Designing a minibinder against a Sulfurimonas thioesterase-like domain

The binder covered an exposed strand, a neighbouring helix and part of the N-terminal loop of its target, an acyl-ACP thioesterase-like C-terminal domain-containing protein from Sulfurimonas sp. All structures and binding changes here were computed, not measured.

Target: MDVNEKIDPITKGIYHKEFHVNRFDIDTYQHVNNIRYLQWMTESIPDDIADHYFMQSLNGRFINEAQQNDVMISCTNPLDEPGHFEHSIRSGNEGHFCAAARTIWKKKV

Starting 63-residue minibinder: NPKEAYKDEDGDQEVVVEIEQKDGKFILKFIDKKGNKIVKKIPPKDDLKKVLEIIDEALKELQ

Computed backbone of the complex, before any changes:
């Protein structure tokens, strides 16, 4: 995997969900815990993949901080190769991107 | 500085993890921008939630 490749966030996804950022998502330094972005991205993976595949790789980038009471828009698209997905998290209130990723999923043995 | 190896050219934190199944375990390999690998091993029988928790813990250690 090329660790120097910068991942651009997608603007539209076949799969998408919205998540509200509440006080308990934010630490004492006003930062959304990075696990939240990862969780929000994986929640947009189709259930068939999530139920029968394991994540073989994650290449992700945390871009801008989410704010309390914002709505996070999680977008996911399948890529051409089976089990490969691209993701973004963007602010519904501000319009900027908070995170971007590519994930590769392999069928469970 | 090891923490700088996990940031892109714009200063954004970057995470690259490869997950391998070997001998009934998951092996998480965290890869910095120079291609150096930091390896964490986790018990057999893990799901996505546990993998994400371990990634989060590693990110906090690198901060």
């Amino acid at each position: 995997m090329d660790v120097n490749e910068k991942i651009d966030p997608i603007t539209k996804g076949i799969y998408h969900k919205e998540f509200h950022v509440n006080r308990f998502d934010i630490d004492t330094y006003q930062h959304v815990n990075n696990i939240r972005y990862l969780q929000w991205m994986t929640e947009s993976i189709p259930d068939d993949i999530a139920d029968h595949y394991f994540m073989q790789s994650l290449n992700g980038r945390f871009i801008n901080e989410a704010q309390q009471n914002d709505v996070m828009i999680s977008c996911t698209n399948p890529l051409d190769e089976p089990g490969h997905f691209e993701h973004s998290i963007r602010s519904g209130n501000e319009g900027h991107f908070c995170a971007a990723a590519r994930t590769i999923w392999k069928k469970k043995v | 500085n090891p923490k700088e190896a996990y940031k892109d050219e714009d200063g954004d934190q970057e995470v690259v993890v490869e997950i391998e199944q070997k001998d009934g375990k998951f092996i998480l390999k965290f890869i910095d921008k120079k291609g150096n690998k930091i390896v964490k091993k986790i018990p057999p029988k893990d799901d996505l939630k546990k993998v994400l928790e371990i990634i989060d813990e590693a990110l906090k250690e690198l901060q």

The binder's second strand paired with the target's Q56 to F62 through backbone hydrogen bonds, while its helix lay against target I35, L38, Q39 and T42. Each design was made from, and compared with, the best design so far. Edit positions always refer to the binder.

1. Summary for L to A at position 48: a predicted setback. The leucine, in the binder's helix, had rested against target T42, M55 and W105, whereas alanine made no lasting contact. Binder F26 and I55 also lost their packing. A methyl group was probably too small for this largely nonpolar patch.

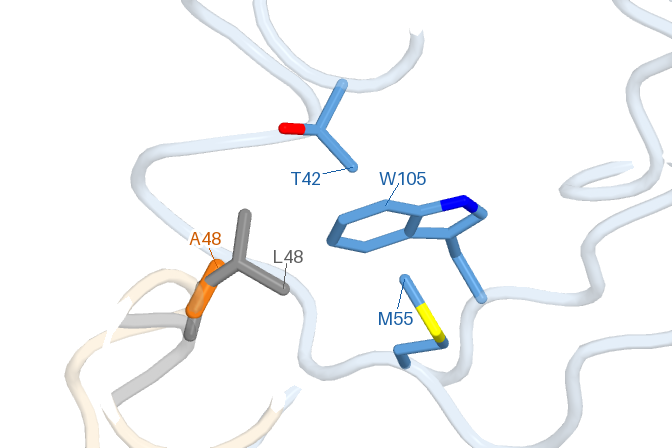
L to A at position 48 beside target T42, M55 and W105, with the old side chain gray, the new one orange and target residues blue. These views use one predicted model apiece and draw its polar contacts as dashes; the discussion ignores those that don't recur across predictions.

2. As a result of Q to Y at position 13 and V to N at position 17, predicted affinity fell. The model could no longer place the binder reliably. Both positions lay in the pairing strand: Q13 had hydrogen-bonded to target N34 and the F62 backbone, and V17 had paired with target L58. Asparagine favours strands less than valine does, but either edit could have been responsible.

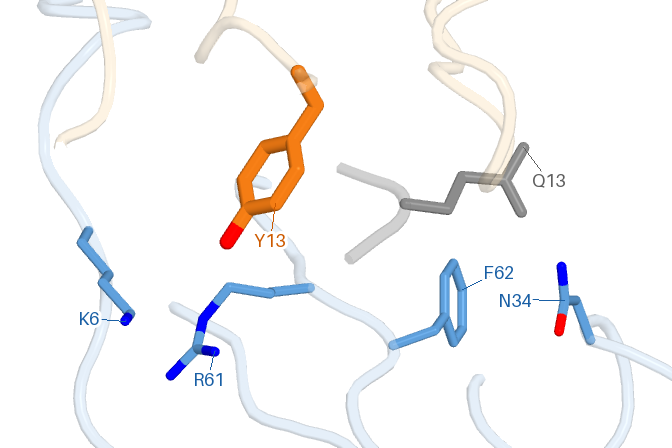
Q to Y at position 13, overlaid on the earlier pose, near target K6, N34, R61 and F62.

3. Given F to H at position 26, E to D at position 53 and D to K at position 56, the model expected greatly diminished binding. No dependable pose emerged. Binder F26 had touched target F54, while E53 and D56 had met target I35, with D56 hydrogen-bonding to its backbone. Lysine cannot accept such a bond, though that was only one possible cause.

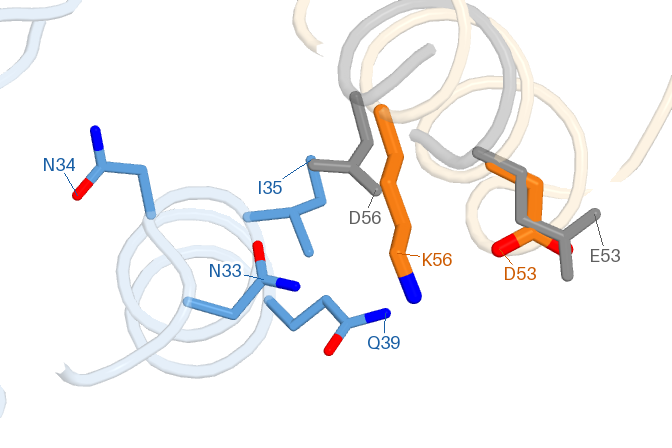
D to K at position 56 and E to D at position 53, with target N33, N34, I35 and Q39.

4. Edited from D to Y at position 8 and V to L at position 16, the binder was predicted to bind far less strongly. Its placement became uncertain. Tyrosine removed the charge behind D8's salt bridge with target R61, and leucine replaced a strand-favouring valine that had leaned on target V3. Their effects could not be separated.

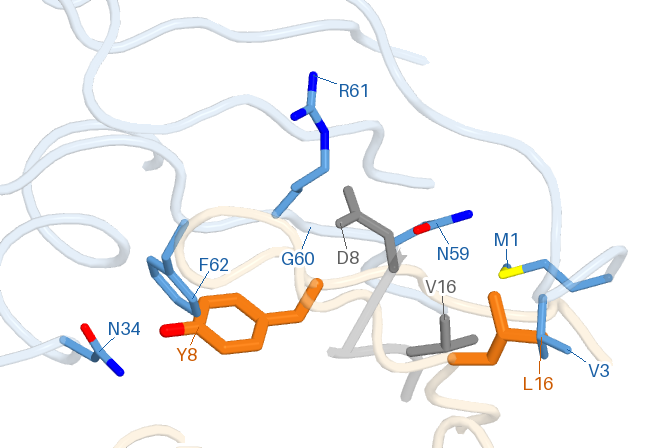
V to L at position 16 and D to Y at position 8, overlaid on the earlier pose, near target V3 and R61.

5. Following L to K at position 52, the binder was expected to bind much less tightly. This helix leucine had nestled against target L38 and Q39, and with lysine the model found no convincing arrangement. The likely problem was a charge where the two helices needed a nonpolar contact.

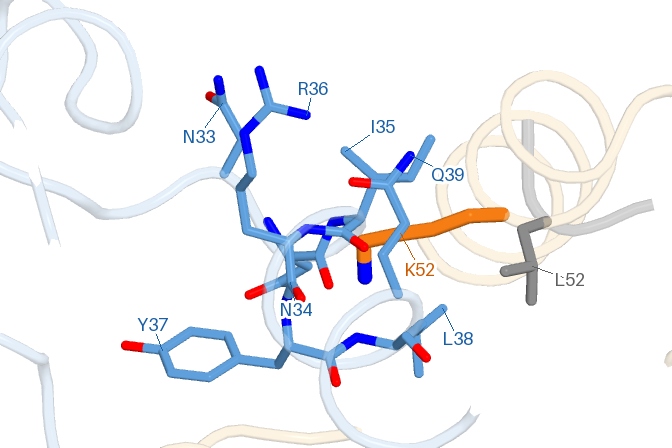
L to K at position 52, overlaid on the earlier pose, beside target N33 through Q39.

6. Put simply, D to E at position 8, Q to K at position 13 and I to V at position 55 made the modelled binder stick far less tightly. The original residues had engaged target R61, N34 and F62, and L38, respectively. Even conservative swaps alter a side chain's reach, and lysine added positive charge near target R61, but without a trustworthy pose the cause stayed open.

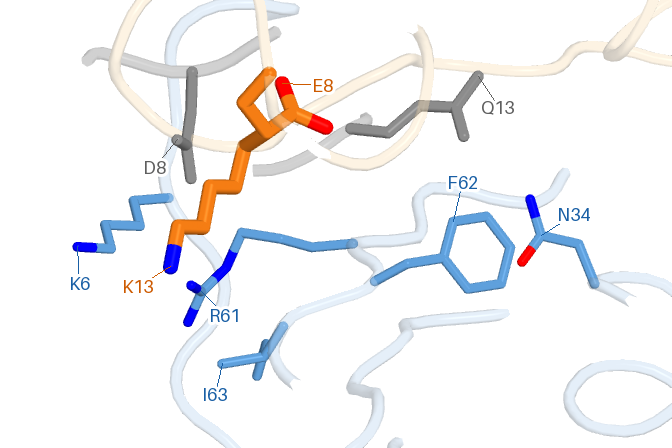
Q to K at position 13 and D to E at position 8, overlaid on the earlier pose, near target N34, R61 and F62.

7. Summary for V to R at position 17: a setback in predicted binding. The valine's backbone had paired with target L58, and the arginine variant had no reliable placement. Arginine has the same backbone groups, so the side chain evidently mattered too. Together with the asparagine design, this suggested a preference for a compact, nonpolar strand former.

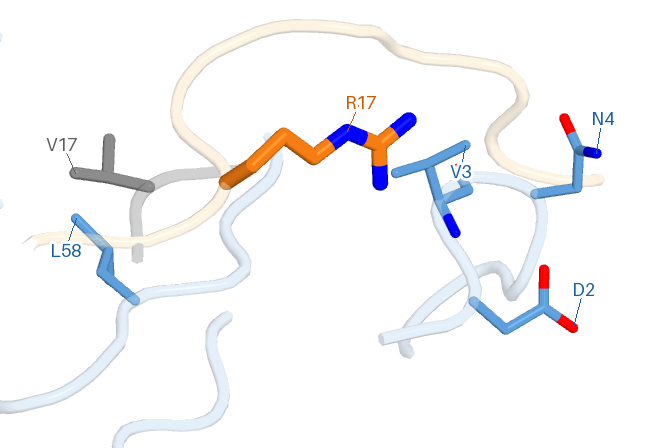
V to R at position 17, overlaid on the earlier pose, near target D2, V3, N4 and L58.

8. As a result of E to R at position 9 and E to A at position 14, predicted affinity was neither gained nor lost. The glutamates had only grazed the target, E9 at K6 and E14 around V3 and N59 to R61. The binder adopted a different pose, with R9 making a backbone hydrogen bond to target N64 and A14 touching target I63. These edits were not kept.

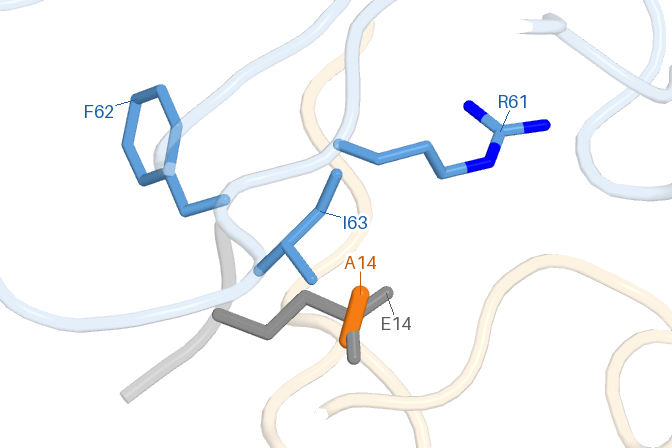
E to A at position 14, with the old binder overlaid on the new pose, near target R61, F62 and I63.

9. Given I to F at position 31 and K to E at position 37, the model expected improved binding. In the binder's third strand, I31 had touched target V3, whereas phenylalanine reached target M1. Binder I19 also gained contact with target F54. An aromatic ring plausibly suited the greasy N-terminus, although position 37, which made no steady contact, may have contributed indirectly. Both edits were carried forward.

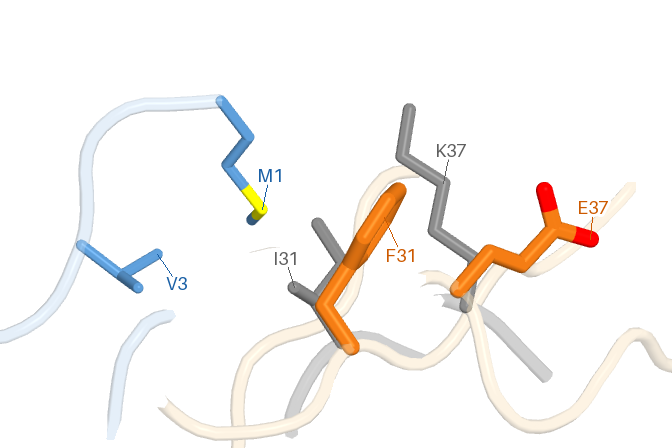
I to F at position 31 and K to E at position 37, with target M1 and V3.

10. Edited from F to H at position 31 and K to E at position 33, the binder was predicted to bind less strongly. The more polar histidine lost the ring's contact with target M1, and glutamate lost K33's backbone hydrogen bond with target N4. Both losses loosened the hold on the target's N-terminal loop, and packing by binder D12, I19 and I55 also faded.

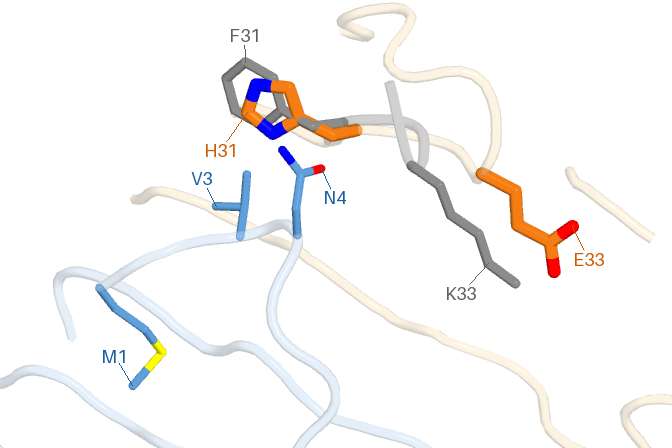
K to E at position 33 and F to H at position 31, near target M1, V3 and N4.

11. Following E to R at position 14, the binder was expected to bind more tightly. The glutamate had simply rested against target R61. Arginine kept that contact and added hydrogen bonds to target N59 and the backbones of E5 and G60. Its reach and hydrogen-bond donors apparently outweighed the loss of binder D10's salt bridge with target K6. This became the best design so far.

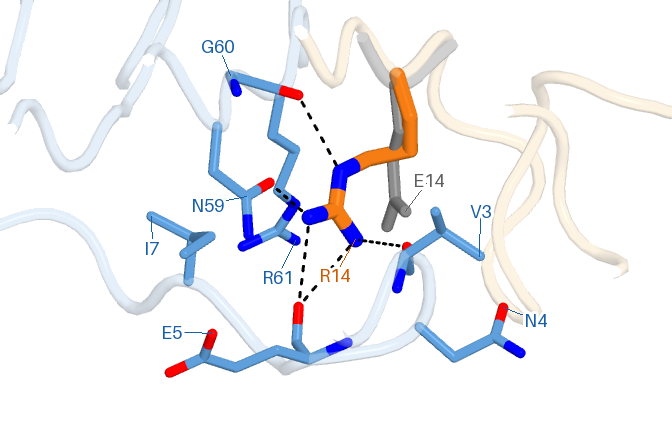
E to R at position 14 among target residues including E5, N59, G60 and R61.

12. Put simply, F to Y at position 31 and D to S at position 46 left the modelled binder sticking much as before. Tyrosine met target V3 as phenylalanine did in this comparison, suggesting that either ring would serve. Serine gave up only a glancing contact with target K108. Neither edit was retained.

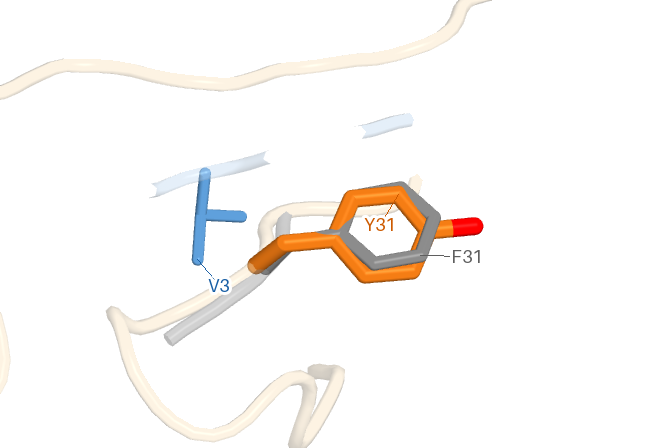
F to Y at position 31 beside target V3.

13. Summary for D to R at position 8 and F to E at position 31: a large predicted setback. By then D8 had no steady contact, and arginine merely brushed target N64. Glutamate still touched target V3, but put a charge against a nonpolar side chain. The pose shifted, costing binder R14 its bond to target G60 and binder I19 its contact with target M55. Either edit might have driven that.

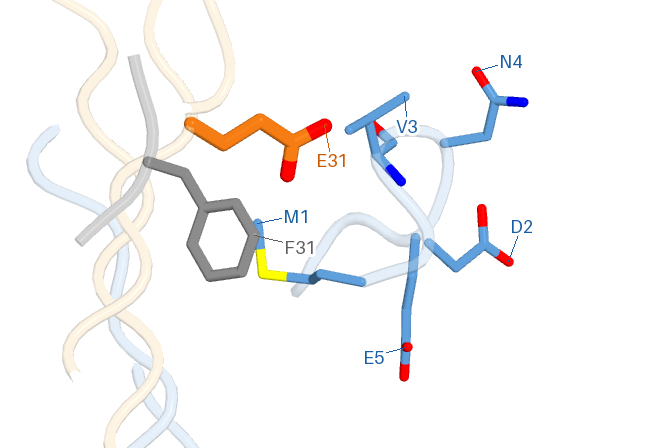
F to E at position 31, with the old binder overlaid on the new pose, beside target M1 through E5.

14. As a result of D to N at position 46 and L to S at position 62, predicted affinity rose. Loop residue D46 had only skimmed target K108, and neither new residue held a steady contact, so the contacts did not explain the gain. Both edits were kept.

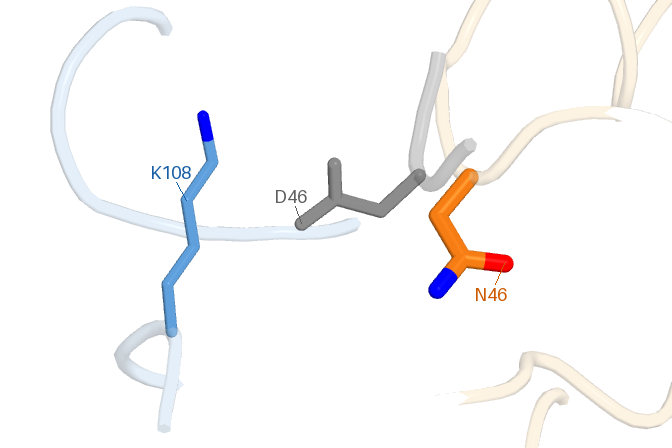
D to N at position 46 near target K108.

15. Given K to N at position 34 and K to G at position 50, the model expected essentially unaltered binding. Binder position 34 grazed target V3 either way, and position 50 had no lasting contact. Both lysines seemed dispensable, but the best design so far stayed unchanged.

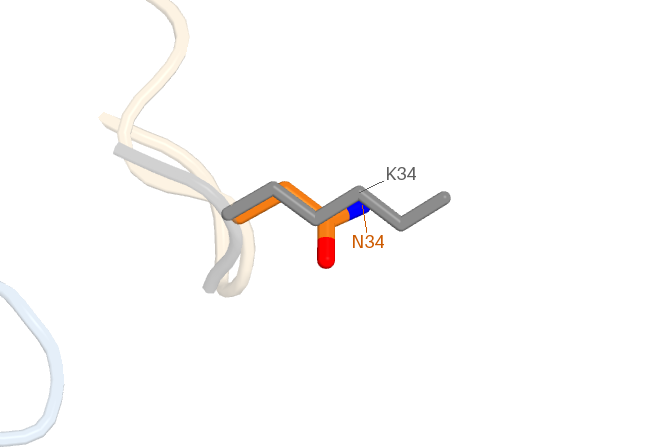
K to N at position 34, with no target residue close enough to draw.

16. Edited from F to Y at position 31 and L to K at position 52, the binder was predicted to bind far less strongly. Tyrosine kept target M1 but lost V3. Lysine left target L38 and Q39 for I35, while binder L48 lost target T42 and M55. Since tyrosine had been tolerated earlier and this lysine had been costly alone, lysine was the likelier cause.

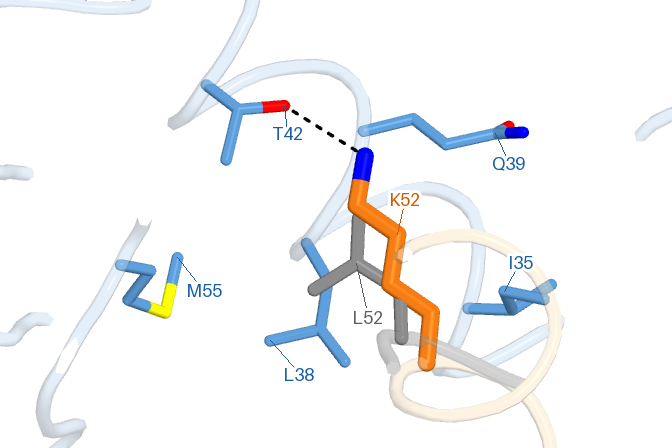
L to K at position 52 with target I35, L38, Q39, T42 and M55.

17. Following Q to L at position 13, E to R at position 18 and K to N at position 34, the binder was expected to bind more tightly. Little changed in the contacts: L13 kept the backbone pairing with target F62, R18 touched target M1 as glutamate had, and binder N34 still grazed target V3. The gain had no clear structural explanation, and all three edits went forward together.

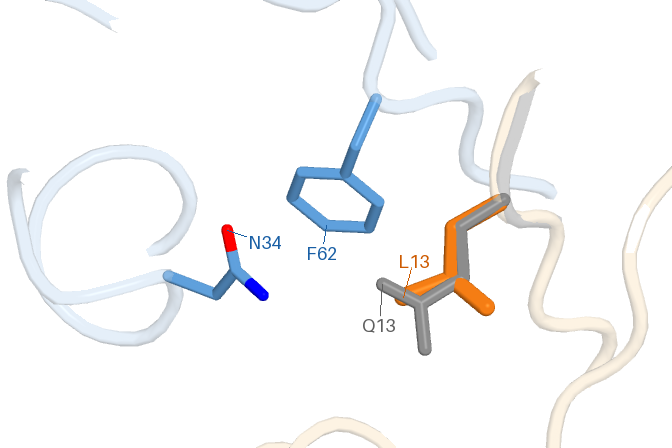
Q to L at position 13 beside target N34 and F62.

18. Put simply, V to H at position 15, D to I at position 32 and K to N at position 33 made the modelled binder stick far less tightly. The pose shifted: H15 paired with target F62 instead of G60, and binder L13 lost its own pairing with F62. Positions 32 and 33 lost their faint contacts with the target's N-terminal loop, and binder R14 lost target E5. A slipped strand register was a plausible cause, though no edit was tested alone.

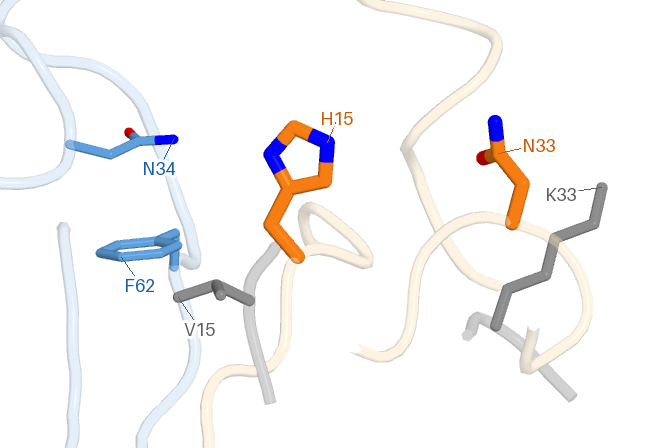
V to H at position 15 and K to N at position 33, with the old binder overlaid on the new pose, near target N34 and F62.

19. Summary for V to A at position 39: a neutral change in predicted binding. Neither side chain, in the binder's fourth strand, made steady contact with the target, which probably explained the indifference. The edit was not kept.

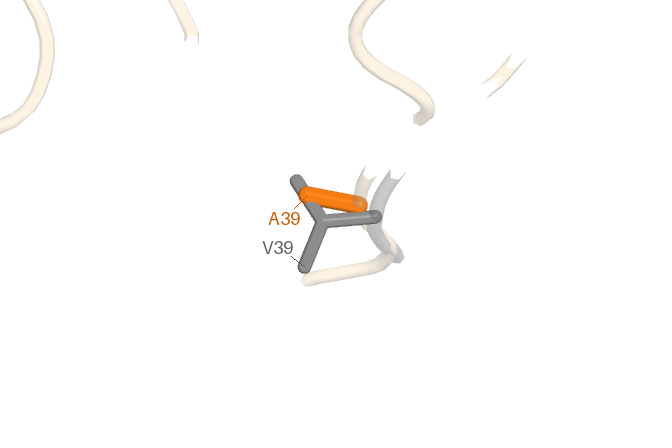
V to A at position 39, with no target residue near enough to show.

The best overall was design 17, with a confidently modelled interface and far better predicted binding than the start. It carried L13, R14, R18, F31, N34, E37, N46 and S62.

Final binder: NPKEAYKDEDGDLRVVVRIEQKDGKFILKFFDKNGNEIVKKIPPKNDLKKVLEIIDEALKESQ

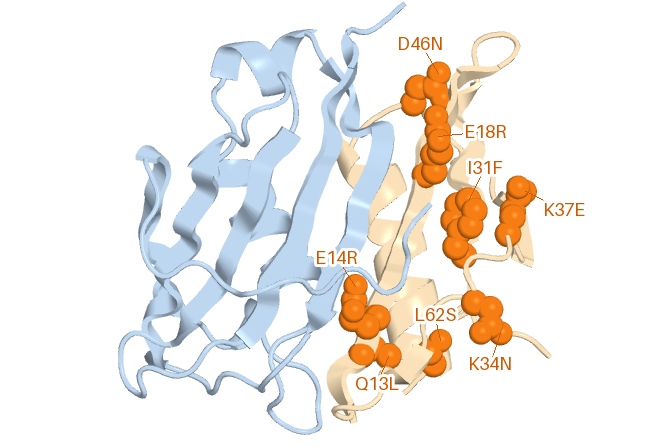
The final complex, with the target pale blue, the binder pale orange and side chains that differ from the start as orange spheres.

Against this target, the predictions favoured a binder strand held in register, with positions 13, 15, 17 and 19 pairing with target F62, G60, L58 and Q56. Valine suited 15 and 17, and arginine at 14 supplied hydrogen bonds to target E5, N59 and G60.

They also favoured substantial nonpolar side chains on the binder's helix: L48 against target T42, M55 and W105, and L52 against target L38 and Q39. Binder I55, L59 and F26 extended that surface, and D56 bonded to the target's I35 backbone, though none of these was tested alone. At 31, phenylalanine or tyrosine appeared to suit target M1 and V3.

The clearest things to avoid, by these predictions, were alanine at 48, lysine at 52 and arginine at 17. Histidine or glutamate at 31 and histidine at 15 also looked unfavourable, but were only seen alongside other edits.